Editing a Helical Minibinder Against a DUF3455 Protein

A tryptophan on a beta strand, among smaller nonpolar residues and scattered charges, was the landmark of the site studied here. It belonged to the target, a DUF3455 domain-containing protein from a Verrucomicrobiota bacterium. All structures and binding outcomes below were computed, not measured.

Target sequence: MQAHRTWSLGLVLILLAVQQQSALPEDFPGMAVPENSAIVLAVAADGVQIYESKPNPSGGMQWSLKAPEAELKSASGDVLGRHTAGPSWILNDGSAIVGSLPPLKNVAAPGSISWLLLAVKAKSGSGTLDKVDYVMRVATDGGLAPADLPTAEGETVKVKYHAIYIFLRKF

Starting binder sequence: SEEEIERLTREIEEEMEEALRIIEELEDPDDPKANIKIPKLILKILAKAIKIGASQKEKFEILDKIMKALKAAEKRRKRRQQ

Folding the sequences together gives this model.
């Protein structure tokens, strides 16, 4: 058993805190799956979060999220569509949806942008997304605003991120 | 630790098997219990995969296996309705 550690109490507490913060809870208590919903589609997203510098009300400048720009991909890497401002998801089959803000759920993920549950507020075109009522953003990596604050208004920065989007229908 | 990684890997495998079994037995696509359990299992699996350091490709491959099973179950049901 590798639990035989002779480390100080402080070291044990640090390790326990890191383990608690390094992974989401098993039942994901901050992000409930909507009742009476079923999975329609899941895609990988590779792209950027685009930040724009804006005045901070408390003084100086801050990074403010402007828009995502990402490719939506199958497990084999085929590009199925794109994700952009709105927030919008647009598939190559011609269907598109716009998510409602603020998110229904927002769960912090250490070291990355949070996991989200959004309701769909608008639909267009025809295809797979026609019946989608919710979008979950999960398994996020990267995408956080840079720690170094901008010094001039109107600067932009693109920060790489990865996520999985799960699209759900209400029944 | 190595023991934690092994335990979490076994738990992922068990949860995958549970999800696939639920999908195989799924007769009504709108069954409330199945539709609650499957996404919850997916979230549990993804959280554990993150904890063991799985790559983004590995995490999505796990999800893709579940999605393919759901699609296969839909096809079987449509053929029975013909």
């Amino acid at each position: 058993m590798q639990a035989h550690r002779t480390w100080s109490l402080g070291l044990v507490l640090i390790l326990l805190a890191v383990q608690q913060q390094s992974a989401l809870p098993e039942d994901f208590p901050g992000m409930a799956v909507p009742e009476n919903s079923a999975i329609v589609l899941a895609v990988a997203a590779d792209g950027v979060q685009i930040y724009e510098s804006k005045p901070n009300p408390s003084g100086g400048m801050q990074w403010s999220l402007k828009a995502p720009e990402a490719e939506l991909k199958s497990a084999s890497g085929d590009v199925l569509g794109r994700h952009t401002a709105g927030p919008s998801w647009i598939l190559n089959d011609g269907s598109a949806i716009v998510g409602s803000l603020p998110p229904l759920k927002n769960v912090a993920a250490p070291g990355s942008i949070s996991w989200l549950l959004l309701a769909v507020k608008a639909k267009s075109g025809s295809g797979t997304l026609d019946k989608v009522d919710y979008v979950m953003r999960v398994a996020t990596d990267g995408g956080l605003a840079p720690a170094d604050l901008p010094t001039a208004e109107g600067e932009t920065v693109k920060v790489k991120y990865h996520a999985i989007y799960i699209f759900l229908r209400k029944f | 630790s190595e023991e934690e990684i092994e335990r979490l890997t076994r738990e992922i495998e068990e949860e995958m098997e549970e999800a696939l079994r639920i999908i195989e037995e799924l007769e009504d696509p709108d069954d409330p219990k199945a539709n609650i359990k499957i996404p919850k299992l997916i979230l549990k699996i993804l959280a554990k995969a993150i904890k063991i350091g799985a790559s983004q490709k590995e995490k999505f491959e796990i999800l893709d296996k579940i999605m393919k099973a759901l699609k296969a179950a839909e096809k079987r049901r449509k053929r029975r309705q013909q």

The binder had 82 residues in three helices. Its F60, L63 and M67, on helix 3, lay against the target strands around A42. Helix 2 reached target V33, I39 and the tryptophan, W115, while binder D30 formed a salt bridge with target R169. Each variant was made from the template, meaning the best design up to that point, and every edit was in the binder.

My guess from the modelling was that E3D/K40Q/L63K weakened binding greatly. No reliable complex emerged. Binder L63 had rested on target A42 and I164, and burying a charge there would be costly. That made L63K the likeliest cause, although the edits were not separated.

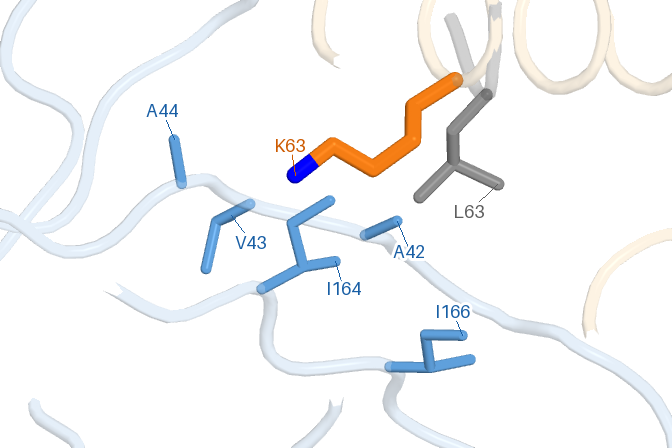
L63K is overlaid on the template's pose near target A42 and I164, with the old side chain gray, the new one orange and target residues blue. The close-ups each come from a single predicted structure, whose polar contacts are dashed; a bond that most other predictions lack is treated as absent in the text.

The E4A/E11D variant was predicted to bind about as well as the template, and was not kept. Neither helix 1 position had a lasting target contact before or after, which probably explained the tolerance, though the pose shifted.

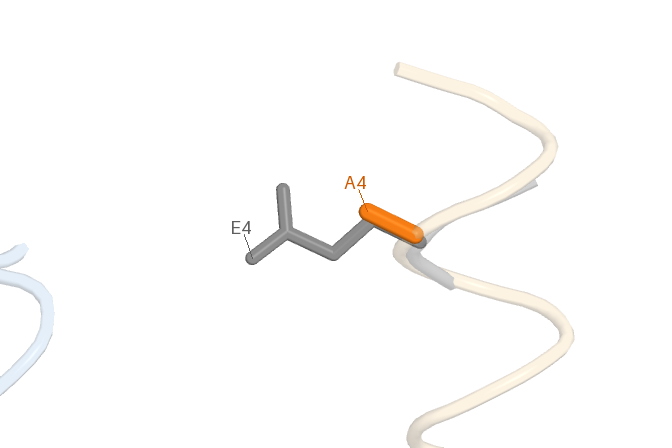
E4A is shown with no target residue near enough to draw.

For D30F/I38L/K44L, computed binding was weaker than the template's. The phenylalanine in the binder's loop could not keep the salt bridge to target R169 and only grazed target I39 and V40. Positions 38 and 44 on helix 2 had little contact to lose, so the missing charge pair was a plausible cause.

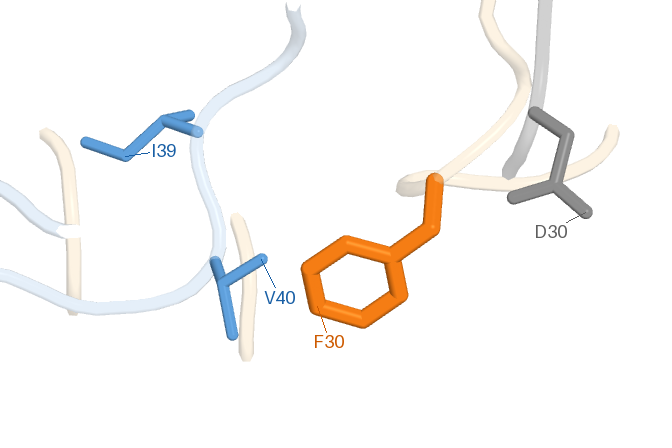
D30F is shown beside target I39 and V40.

With K48Q/Q56N/D64Y, the binder was expected to bind far less tightly. On helix 3, the shorter N56 hydrogen-bonded to target D141 instead of H162, and the pose moved. Binder Y64 still touched target A75, and position 48 stayed clear of the target. These modest changes did not explain so large a loss.

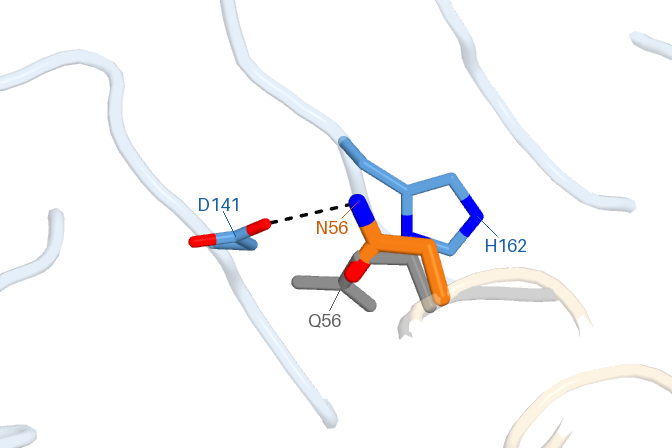
Q56N is shown with target D141 and H162.

As for I42W/I50S/Q56I, predicted binding suffered badly, and the binder could not be placed reliably. Serine removed most of the nonpolar side chain that had met target W115 and A139, while isoleucine could not reproduce the hydrogen bond to target H162. Tryptophan may also have crowded target I39 and I166. Any of these could have contributed.

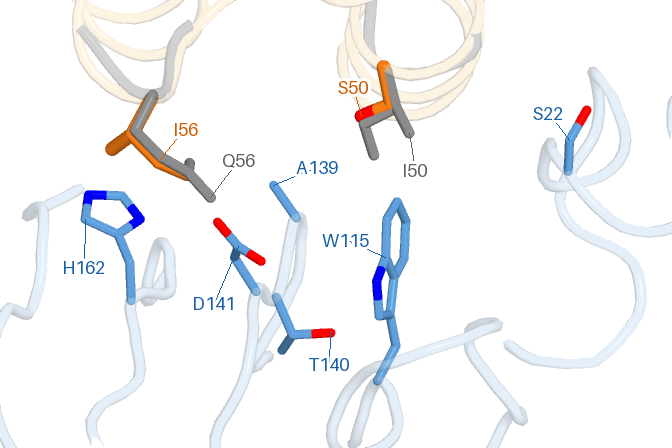
Q56I and I50S are overlaid on the template's pose near target W115, A139 and H162.

My reading of the prediction was that E2Q/E4A/K59M left binding essentially unchanged. Binder M59 settled against target A139, which the lysine had only brushed, and the helix 1 edits made little or no contact. The added packing brought no evident benefit, so the template stayed.

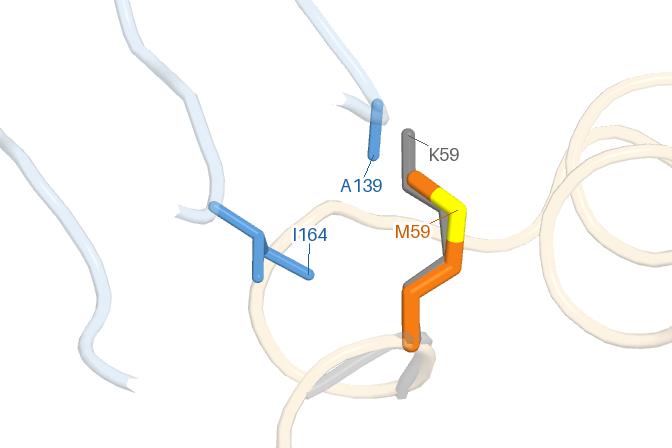
K59M is shown near target A139 and I164.

The D30E/L43F variant, built from the same template, was modelled as the weaker binder. E30 preserved the bridge to target R169 but lost target F171. On helix 2, F43 kept target V33 and traded V138 for A32 and M136, while binder P39 came away from target I39. The larger ring may have displaced the helix, though the loop edit could also have mattered.

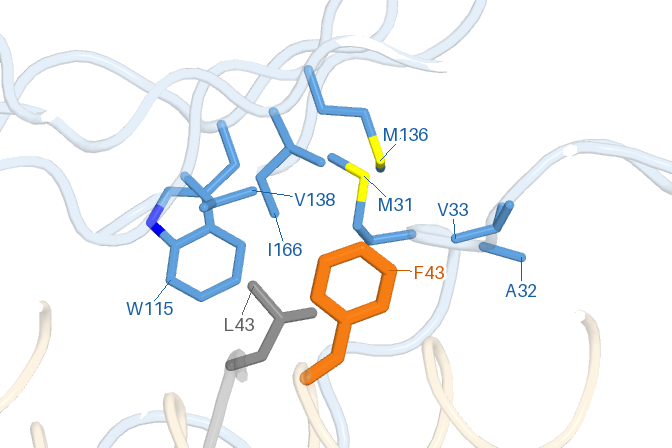
L43F is shown among target A32, V33, M136 and V138.

When N35F/K48R was assessed, predicted binding was on par with the template's, and neither edit was kept. Binder R48 gained a salt bridge to target E26, while F35 retained target A38 but lost F171. These helix 2 changes may have cancelled, or each may have mattered little.

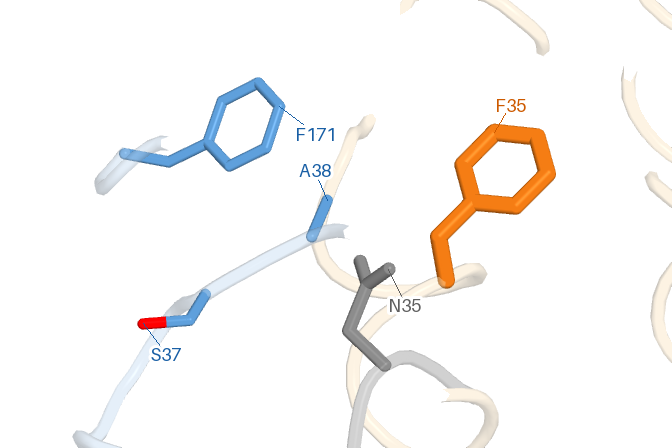
N35F is shown with target S37, A38 and F171.

With P29E/K44Q/I50M, the binder was expected to bind more tightly, and this became the template. M50 kept the contacts with target W115 and A139, Q44 reached target P29, and E29 in the binder's loop remained marginal. In the shifted pose, binder L46 gained target A139 and I164, although Q56 lost its hydrogen bond to target H162. Flexible, unbranched methionine may have let helix 2 seat better, but its role was not isolated.

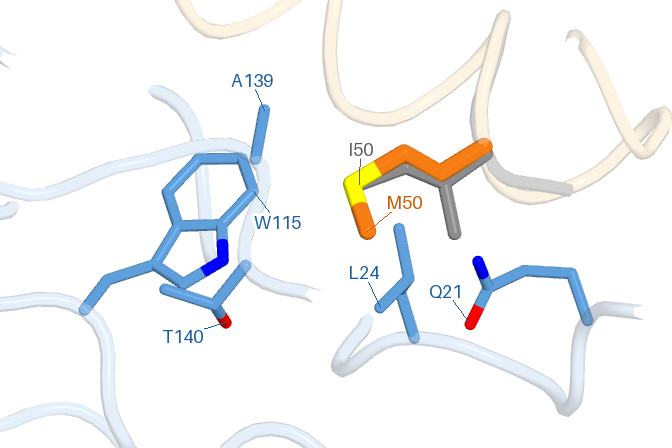
I50M is shown near target L24, W115 and A139.

In the case of Q56V/K57F, modelled binding suffered greatly. V56 still lay against target H162, and F57 found no steady partner. The pose moved and binder L46 left target A139, suggesting that changes on helix 3 could unsettle helix 2.

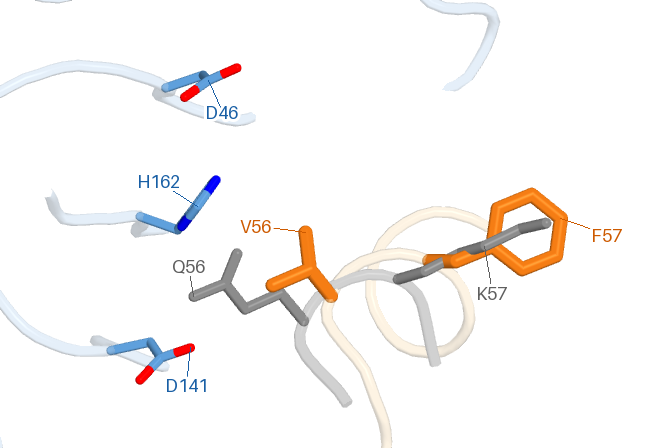
Q56V and K57F are shown with target D46, D141 and H162.

My guess from the computed result was that I38V/I52L/K65M weakened binding. V38 lost a glancing contact with target I39, L52 only skimmed the region around target V18, and M65 gained target W7. Further contacts appeared elsewhere, so the contacts offered no clear reason for the decline.

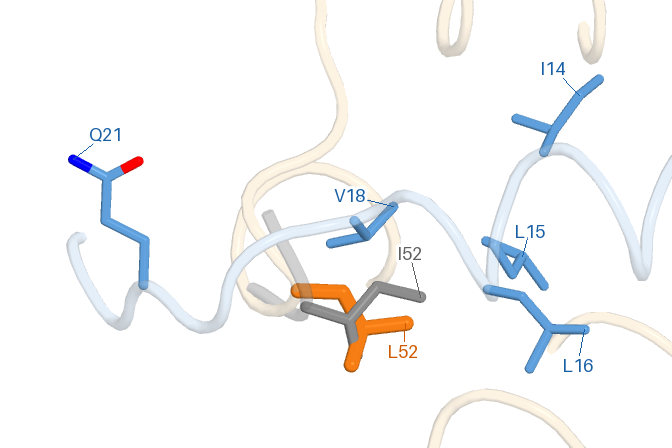
I52L is shown near target L15, L16, V18 and Q21.

The Q56V/R79A variant was predicted to be a weaker binder than the template. V56 again touched target H162, and position 79 had no steady contact either way. Two losses sharing Q56V pointed toward the valine, which lacks glutamine's reach and suits a helix less well. Their different sizes suggested that the accompanying edits mattered too.

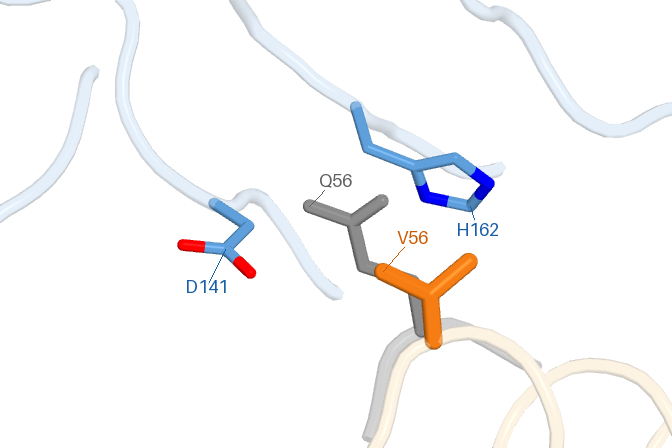
Q56V is shown beside target D141 and H162.

For E29P/M50I, computed binding was far weaker than the template's. These reversions left only Q44 from the adopted trio, so that edit alone did not account for the gain. I50 touched target W115 but not A139, and binder L46 also lost A139. This supported a role for methionine without excluding one for E29.

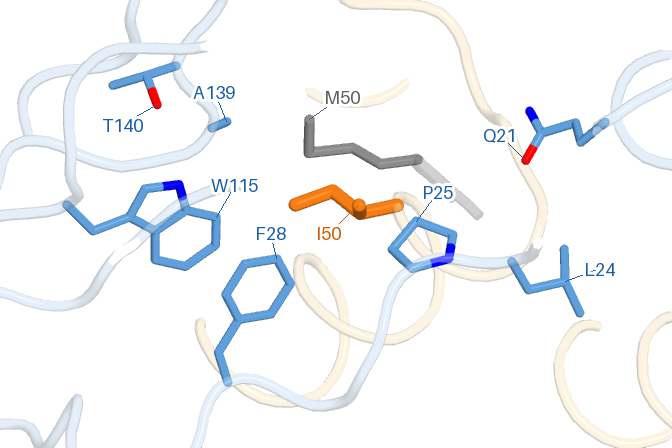
M50I is shown with target L24, F28, W115 and A139.

With D30V/I38F/G53I, the binder was expected to bind much less tightly, and no dependable pose was found. Valine removed the charge that had paired with target R169, and phenylalanine added bulk near target I39. Replacing G53 may also have strained the turn between helices 2 and 3, since glycine allows backbone angles that isoleucine resists.

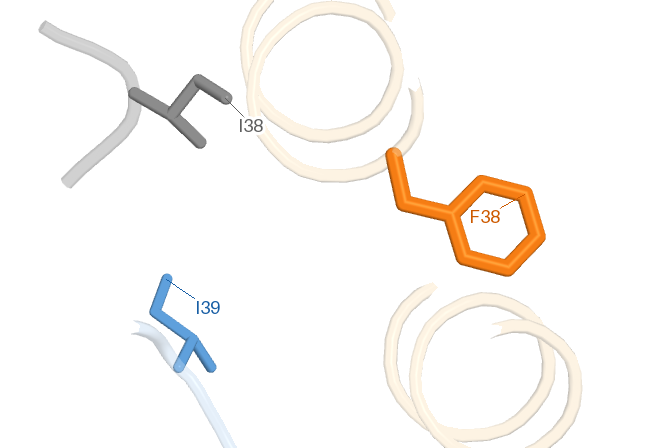
I38F is overlaid on the template's pose beside target I39.

On the matter of M16Y/L46P/L63E, predicted binding suffered severely, again without a credible complex. Binder M16 had made no steady contact, but L46 had covered target A139 and I164, and L63 target A42 and I164. Proline probably disrupted helix 2, while glutamate, like lysine earlier, put a charge against a nonpolar patch.

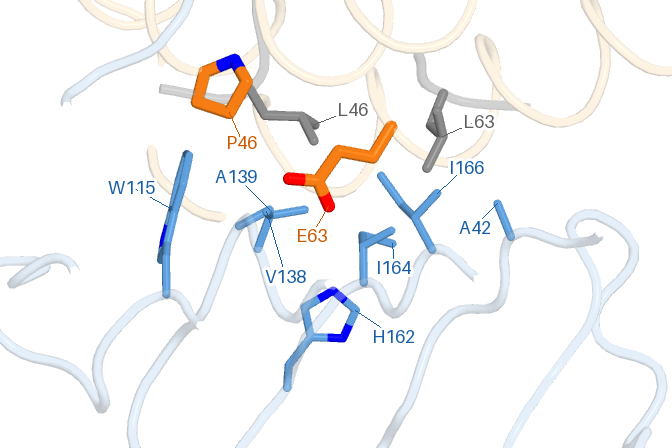
L63E and L46P are shown near target A42, A139 and I164.

My reading of the model was that I36K/P39L strengthened binding, and both edits were kept. K36 exchanged contact with target V33 for a salt bridge to target E35. L39 retained target V33 and I39 and added S37 and L168. Leucine may have filled the space better and steadied helix 2, but the credit could not be divided between the edits.

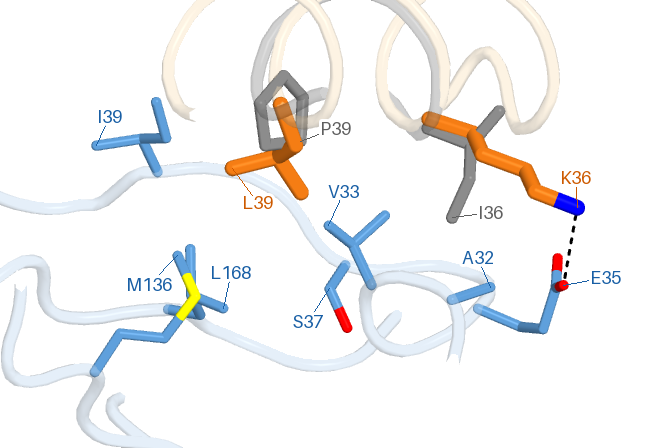
P39L and I36K are shown with target V33, E35, S37, I39 and L168.

That variant was the best overall. It carried P29E/I36K/P39L/K44Q/I50M, had a confidently modelled interface, and was predicted to bind far better than the starting design.

Final binder sequence: SEEEIERLTREIEEEMEEALRIIEELEDEDDPKANKKILKLILQILAKAMKIGASQKEKFEILDKIMKALKAAEKRRKRRQQ

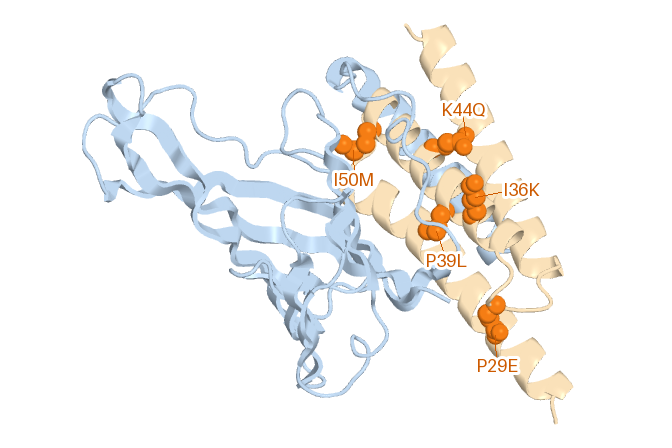
The final complex is shown with the target pale blue, the binder pale orange and the side chains changed from the start as orange spheres.

The predictions favored a nonpolar core, with binder F60, L63 and M67 covering target I39, A42 and I164, although F60 and M67 were never edited. On helix 2 they favored leucine at 39, 43 and 46 and methionine at 50. At the rim they favored D30 opposite target R169, K36 opposite target E35, and Q56 beside target D141 and H162. Because edits came in groups, these preferences remained inferences. The changes to avoid appeared to be a charge at 63, proline at 46, an aromatic ring at 43, and replacement of binder D30, I38 or Q56.